# Designing a nanobody against a DUF2203 family protein

The target was a DUF2203 family protein from a Chloroflexota bacterium.

Target sequence: MDAANETLPEAREILTVLAEHRLELIRLRDRLLELQNGDDAGGGGEALGRRDVAVADEKRLRLRMQGIIDQMQASVARLEELSITLRDIQTGLIDFPALVAGRQICLCWRLGEDQIEWWHELSEGFGGRRRLSELE

Starting nanobody, numbered sequentially along the chain: QVKLEESGGGLVQAGRSLRLSCAASEHLNLSYKMGWFRQAPGKERESVAVIYGNGSSTSYADSVKGRFTISRDNAKKTLYLQMNSLKPEDTAVYYCAALFLVTLDEPSWGQGTQVTVSS

Structure prediction before any mutation:
Amino acid sequence: MDAANETLPEAREILTVLAEHRLELIRLRDRLLELQNGDDAGGGGEALGRRDVAVADEKRLRLRMQGIIDQMQASVARLEELSITLRDIQTGLIDFPALVAGRQICLCWRLGEDQIEWWHELSEGFGGRRRLSELE
Amino acid sequence: QVKLEESGGGLVQAGRSLRLSCAASEHLNLSYKMGWFRQAPGKERESVAVIYGNGSSTSYADSVKGRFTISRDNAKKTLYLQMNSLKPEDTAVYYCAALFLVTLDEPSWGQGTQVTVSS
């Protein structure tokens, strides 16, 4: 319990960055789709040289997206080094393994919550979580 | 583009074992959530097993707990489902799925492999 709560400051930082990266990836994906499907349809104002510029812009977007993905992979790996399982990037949902009174459980925490107050069975997920007070 | 391909399905007698494999074309280590799903004729697709991260956490449907084991091998770019003590009720098309960072909230699916358990 106390050891898991001690990792929360770093976990909050990592999960916040992951959420920001996810939003940026969505924005870049949407822009990439616009370049591929809408803006490249050959509107009347485009010059022939604009095809070369559009290809270069698409490549730049893909490289930027890959850089963000690499950073997100490092963030997930750091969570795993802290014995934290990432369950959902969008909501910042994580689990901690725990042993309470000889019973193996998962501590459940979501970005925006204060201290760890929830748990669930190893075989369950967020939908089965219960308050820690039920163990005491 | 990441492609998923299931293999290892077939006809097997009840009580026996079968191991499904799901090969990724590339970048399996880019997924943070993977799973096996199944769909029996006339039924909705249901989750069978889910694995998170590098294998540190798993979740199973109640109907398969203690009989099925999900695992992954990132070096071989493969997700596995070990199915022991098979029952006729396990008969279904089995699909692997992965939620990759590049697809965000849209999982990548395989085409499915048939598992038929005879009594």

All structures and effects described here are computed predictions, and none was tested in the laboratory.

## CDR1 and CDR2

The first mutant, L30Y/Y52A/S57D, altered a starting nanobody that had no reliable pose, so the old residues had no assignable contacts. It was predicted to bind worse. It also lacked a credible pose, leaving no structural explanation, and the starting sequence remained the working design.

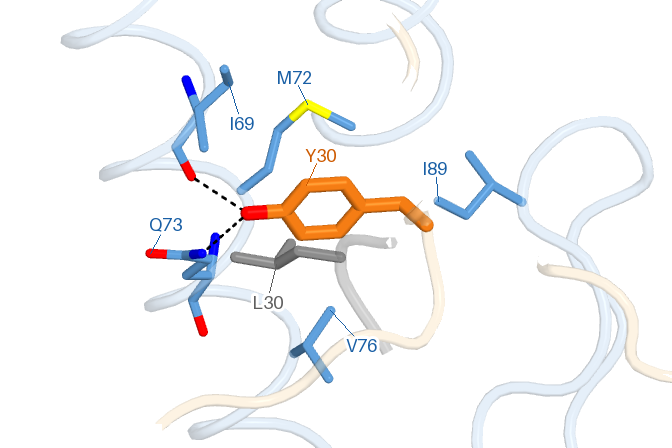
L30Y near target I69, M72, Q73, V76 and I89, with the old binder laid onto the new pose (old side chain gray, new orange, target residues blue). Dashes in these pictures mark polar contacts in a single prediction; the text counts only contacts that most of the models share.

S56G/T58F replaced two small polar CDR2 residues, likewise without defined partners. Predicted affinity rose, and this became the working design. A pose emerged in which G56 brushed target T85, C106 and L122, while F58 packed against target L122 and S123. The ring may have supplied nonpolar surface and the glycine room for a close approach, but their contributions were not separated.

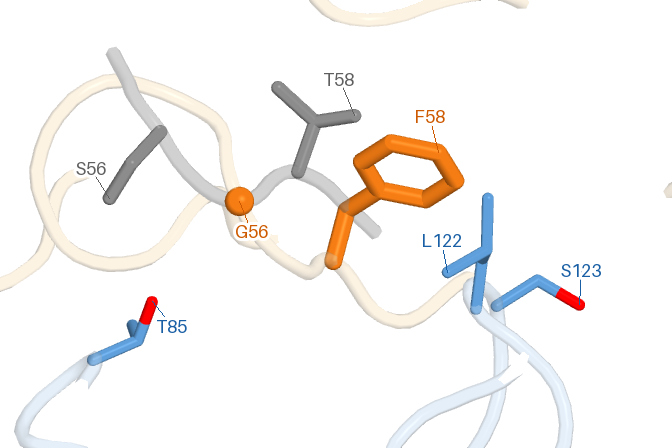
S56G/T58F beside target T85, L122 and S123.

S59Y enlarged a CDR2 serine that grazed target R87 and S123. Predicted binding was essentially unchanged, and the change was set aside. The tyrosine only skimmed S123, apparently finding little use for its ring.

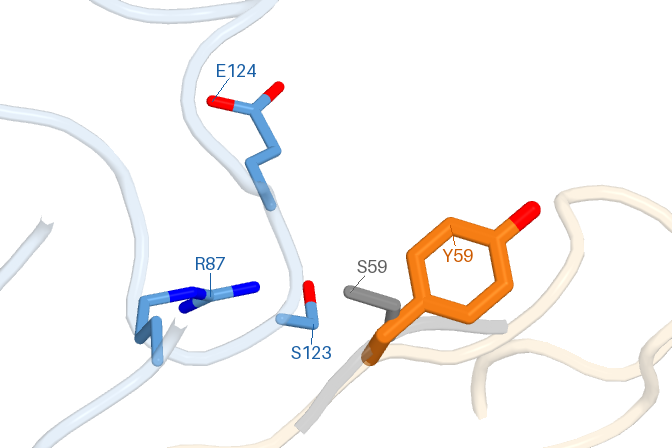
S59Y with target R87, S123 and E124.

Y32L removed a CDR1 ring that rested on target L86 and I89. The modelled interaction got weaker. No dependable pose remained, suggesting that leucine, although hydrophobic, could not replace the broad aromatic surface in this arrangement.

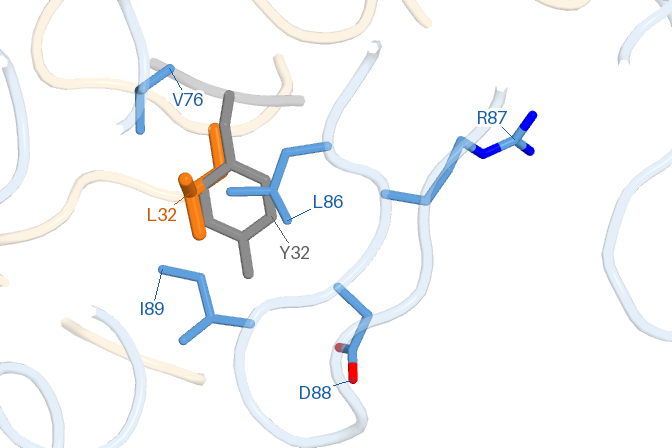
Y32L with target V76, L86, R87, D88 and I89.

## CDR3 and the strands around target R87

S59Y/F100D/L101Q combined the tyrosine at 59 with two CDR3 changes. S59 had lightly touched target R87 and S123, F100 had no consistent partner, and L101 lay against target M72 and Q73. This mutant was a better predicted binder and became the working design.

Q101 packed against target I89 and hydrogen-bonded to its backbone. D100 grazed target Q73, and Y59 kept the serine's faint contacts. Elsewhere, binder L30 moved from target Q73 to E80, binder S31 settled on target V76, and binder Y60 formed a backbone-to-backbone hydrogen bond with target S123. Binder Y32 left target L86 and I89. Since S59Y alone had been neutral, the CDR3 pair probably drove the gain, perhaps because glutamine's amide can bond to exposed backbone as leucine cannot.

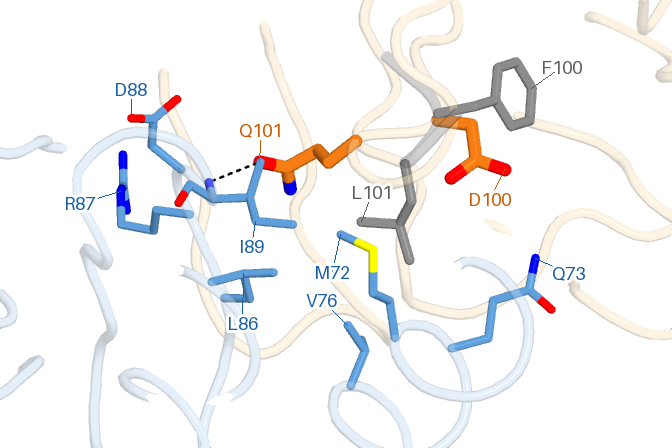
F100D/L101Q with target M72, Q73, V76 and L86 through I89.

Y52P/Q101E changed a CDR2 tyrosine that packed on target R87 and the glutamine bonded to the backbone of target I89. Predicted affinity fell sharply, and the pose became uncertain. Glutamate cannot donate a hydrogen bond as glutamine does, and would bring negative charge near target D88. Proline removes the aromatic ring and constrains the backbone. Either could have been responsible.

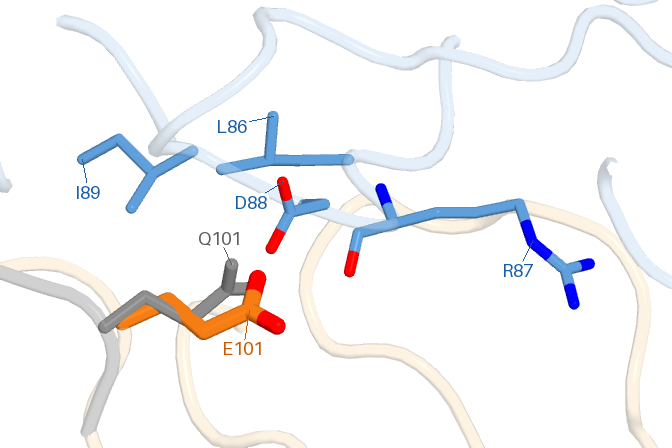
Q101E laid onto the earlier design's pose, with target L86, R87, D88 and I89.

In G53D/F58Q/V102E, the original glycine lightly touched target T85, the phenylalanine shared a backbone hydrogen bond with target L122, and the valine packed on target M72 and Q73. The result was a much poorer predicted binder with no trustworthy pose. Burying a charge against methionine could be costly, as could crowding position 53 or losing the ring at 58, but no single cause was isolated.

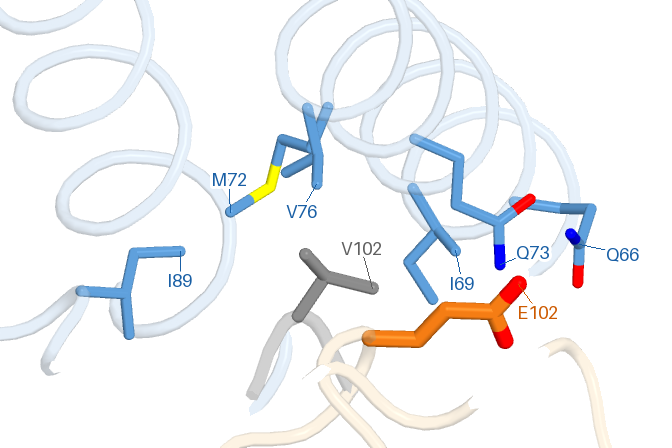
V102E laid onto the earlier design's pose, with target Q66, I69, M72, Q73, V76 and I89.

## CDR2 and neighboring K33

S57I/Y59F removed two hydroxyl groups. Binder S57 had hydrogen-bonded to target R87 and D95 and packed against D95, whereas Y59 only brushed target R87 and S123. The modelled interaction became far weaker, with no settled pose. The serine seemed the likelier loss, because isoleucine offers bulk but no side-chain hydrogen bonds to those charged partners.

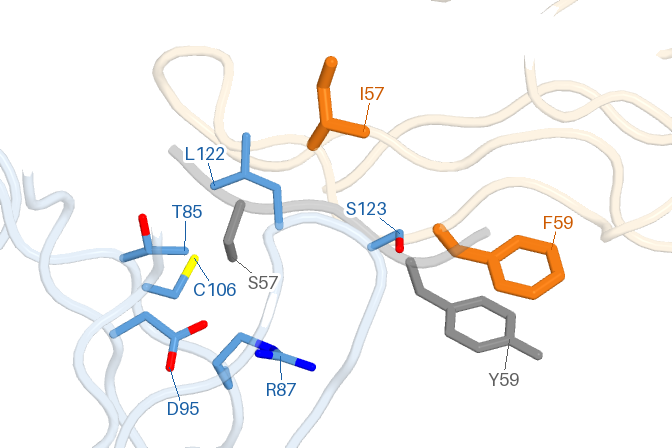
S57I/Y59F with target T85, R87, D95, C106, L122 and S123.

K33L/Y59Q replaced a CDR1 lysine at the fringe of target R87 and D88, along with the tyrosine skimming target R87 and S123. The pair was predicted to diminish binding greatly, and no reliable pose was found. Such light contacts explained little, although the lysine's charge may have complemented D88.

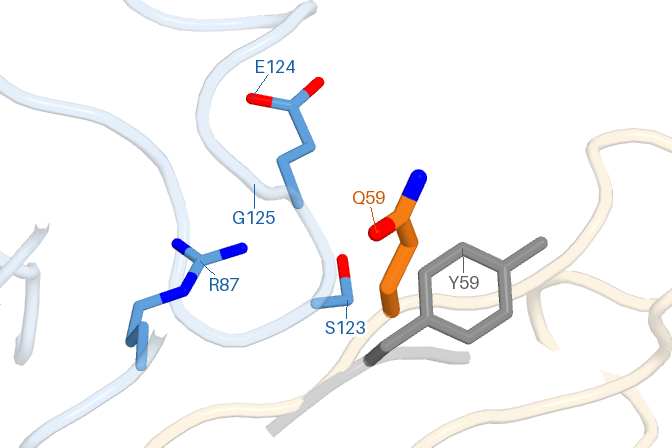
Y59Q with target R87, S123, E124 and G125.

G53A added one methyl group where the binder's glycine just reached target T85. Predicted affinity fell. The alanine grazed target E80 instead, and although binder V102 gained packing on target I69, binder S57 lost its hydrogen bond to target R87. Even this small side chain may have displaced CDR2.

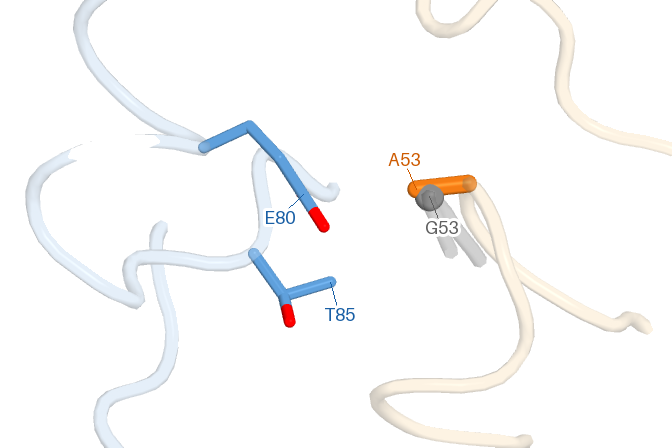
G53A with target E80 and T85.

K33Y changed only the lysine bordering target R87 and D88. This mutant was predicted to bind much worse. Y33 packed on target R87 and hydrogen-bonded to its backbone, and binder V102 reached target I69. However, the bonds from binder S57 to target R87 and from binder Y60 to target S123 disappeared, as did V102's packing on target Q73. The ring seemingly made its own contacts at the expense of others. Loss of the positive charge, shared with K33L, may also have mattered.

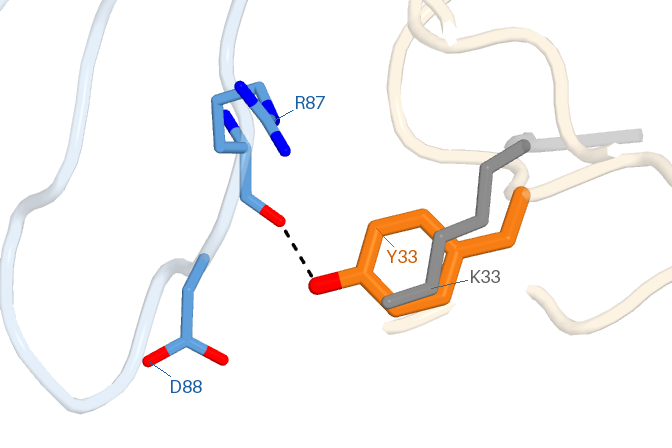
K33Y with target R87 and D88.

## CDR3 and the target helices

Y52N/N54R/L104N altered three binder contacts: Y52 against target R87, N54 lightly against target E80, and L104 against the helical patch of target L25, I26 and R29. Predicted affinity dropped steeply, and no convincing pose remained. Asparagine would be a poor substitute for either large packing residue, and any attraction between R54 and E80 evidently did not compensate.

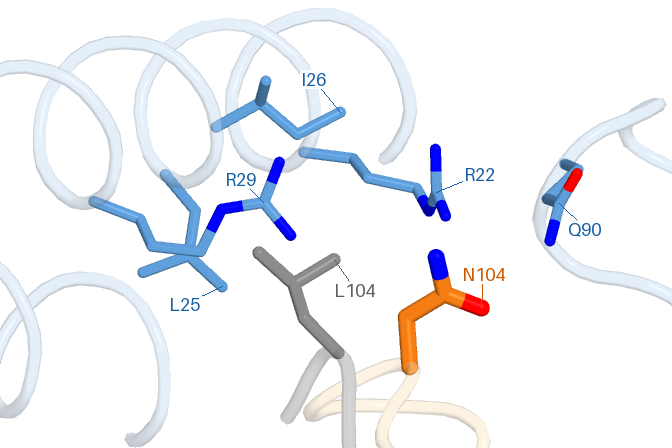
L104N laid onto the earlier design's pose, with target R22, L25, I26, R29 and Q90.

Y52N/L104G kept N54 while again removing the ring from target R87 and the leucine from target L25, I26 and R29. It too was a far poorer predicted binder without a defined pose. N54R was therefore not needed for such a loss, though the roles of positions 52 and 104 remained entangled.

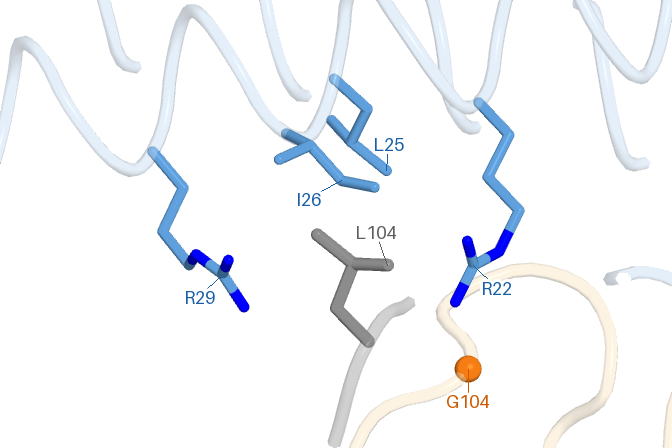
L104G laid onto the earlier design's pose, with target R22, L25, I26 and R29.

L99K placed a charge at a CDR3 position with no persistent target contact. The modelled interaction got stronger, and this became the working design. K99 also had no steady partner, but other residues shifted. The binder's N54 backbone hydrogen-bonded to target E80, S57 packed on target T85, and D100 hydrogen-bonded to target Q73. Binder F58 lost its backbone bond to target L122, and Q101 moved from target I89 to L86. The effect was presumably indirect, perhaps through the shape of CDR3.

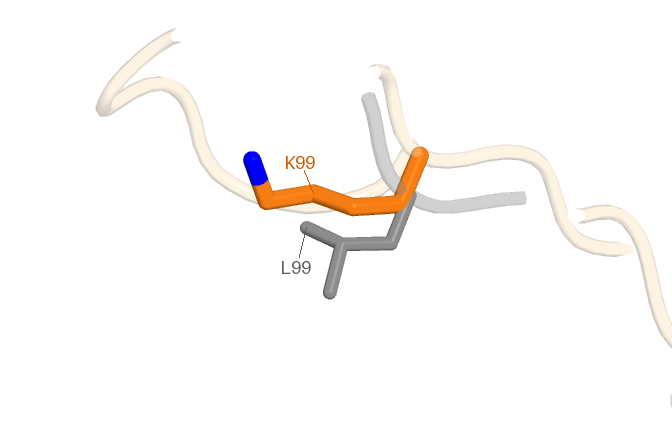
L99K, with no target residue close enough to be drawn.

S57Y/Q101L/L104F changed the serine bonded to target R87 and D95, the glutamine bonded to the backbone of target L86, and the leucine on target L25, I26 and R29. Predicted binding became much worse, and the pose was no longer reliable. Tyrosine may have overfilled the serine's site, leucine could not keep the amide's hydrogen bond, and phenylalanine may have fitted the helix poorly.

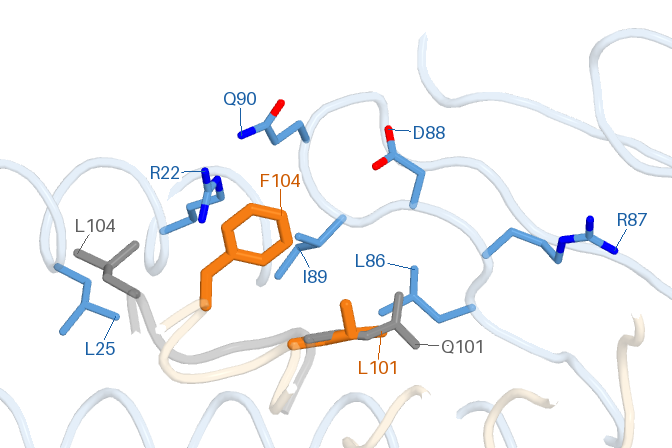
Q101L/L104F laid onto the earlier design's pose, with target R22, L25 and L86 through Q90.

## What the target wants from a binder

The best design carried S56G/T58F/S59Y/L99K/F100D/L101Q. It had a confidently modelled interface and was predicted to bind far better than the starting nanobody.

Final sequence: QVKLEESGGGLVQAGRSLRLSCAASEHLNLSYKMGWFRQAPGKERESVAVIYGNGGSFYYADSVKGRFTISRDNAKKTLYLQMNSLKPEDTAVYYCAAKDQVTLDEPSWGQGTQVTVSS

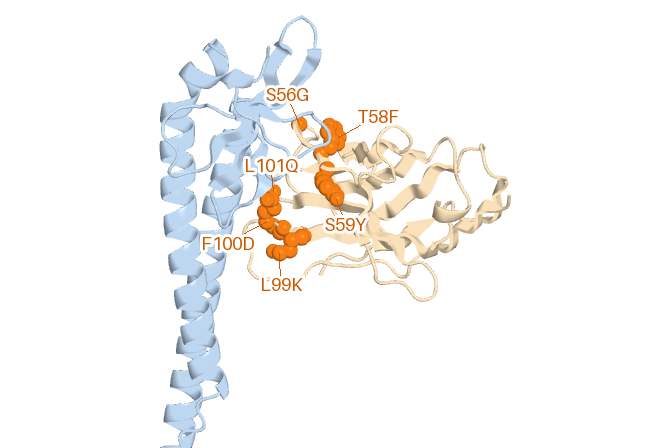
The final complex, with the target pale blue, the binder pale orange and side chains that differ from the start as orange spheres.

Along the target's strands, the predictions favor well-placed hydrogen bonds: a small hydroxyl at binder 57 for target R87 and D95, and a neutral amide at binder 101 for the backbone of target L86. They also favor aromatic Y52 against target R87, and the G56/F58 pair, with F58's backbone bonding to that arginine. Binder framework residues extend the interface, Y60 bonding to the backbone of target S123 and K65 forming a salt bridge with target E124.

Toward the helices, the models favor aliphatic side chains, with binder V102 on target M72 and nearby loop residue I89, and binder L104 on target L25, I26 and R29. Binder L30, S31 and T103 pack on target E80, V76 and I69, respectively, while binder N54 and D100 hydrogen-bond to target E80 and Q73. Lysine is preferred to leucine at binder 99 despite having no steady contact.

Single changes argue against leucine at binder 32, tyrosine at 33 and even alanine at 53. Less certainly, because the evidence comes from combined changes, the predictions discourage bulk at 57, negative charge at 101 or 102, and replacing Y52 or L104.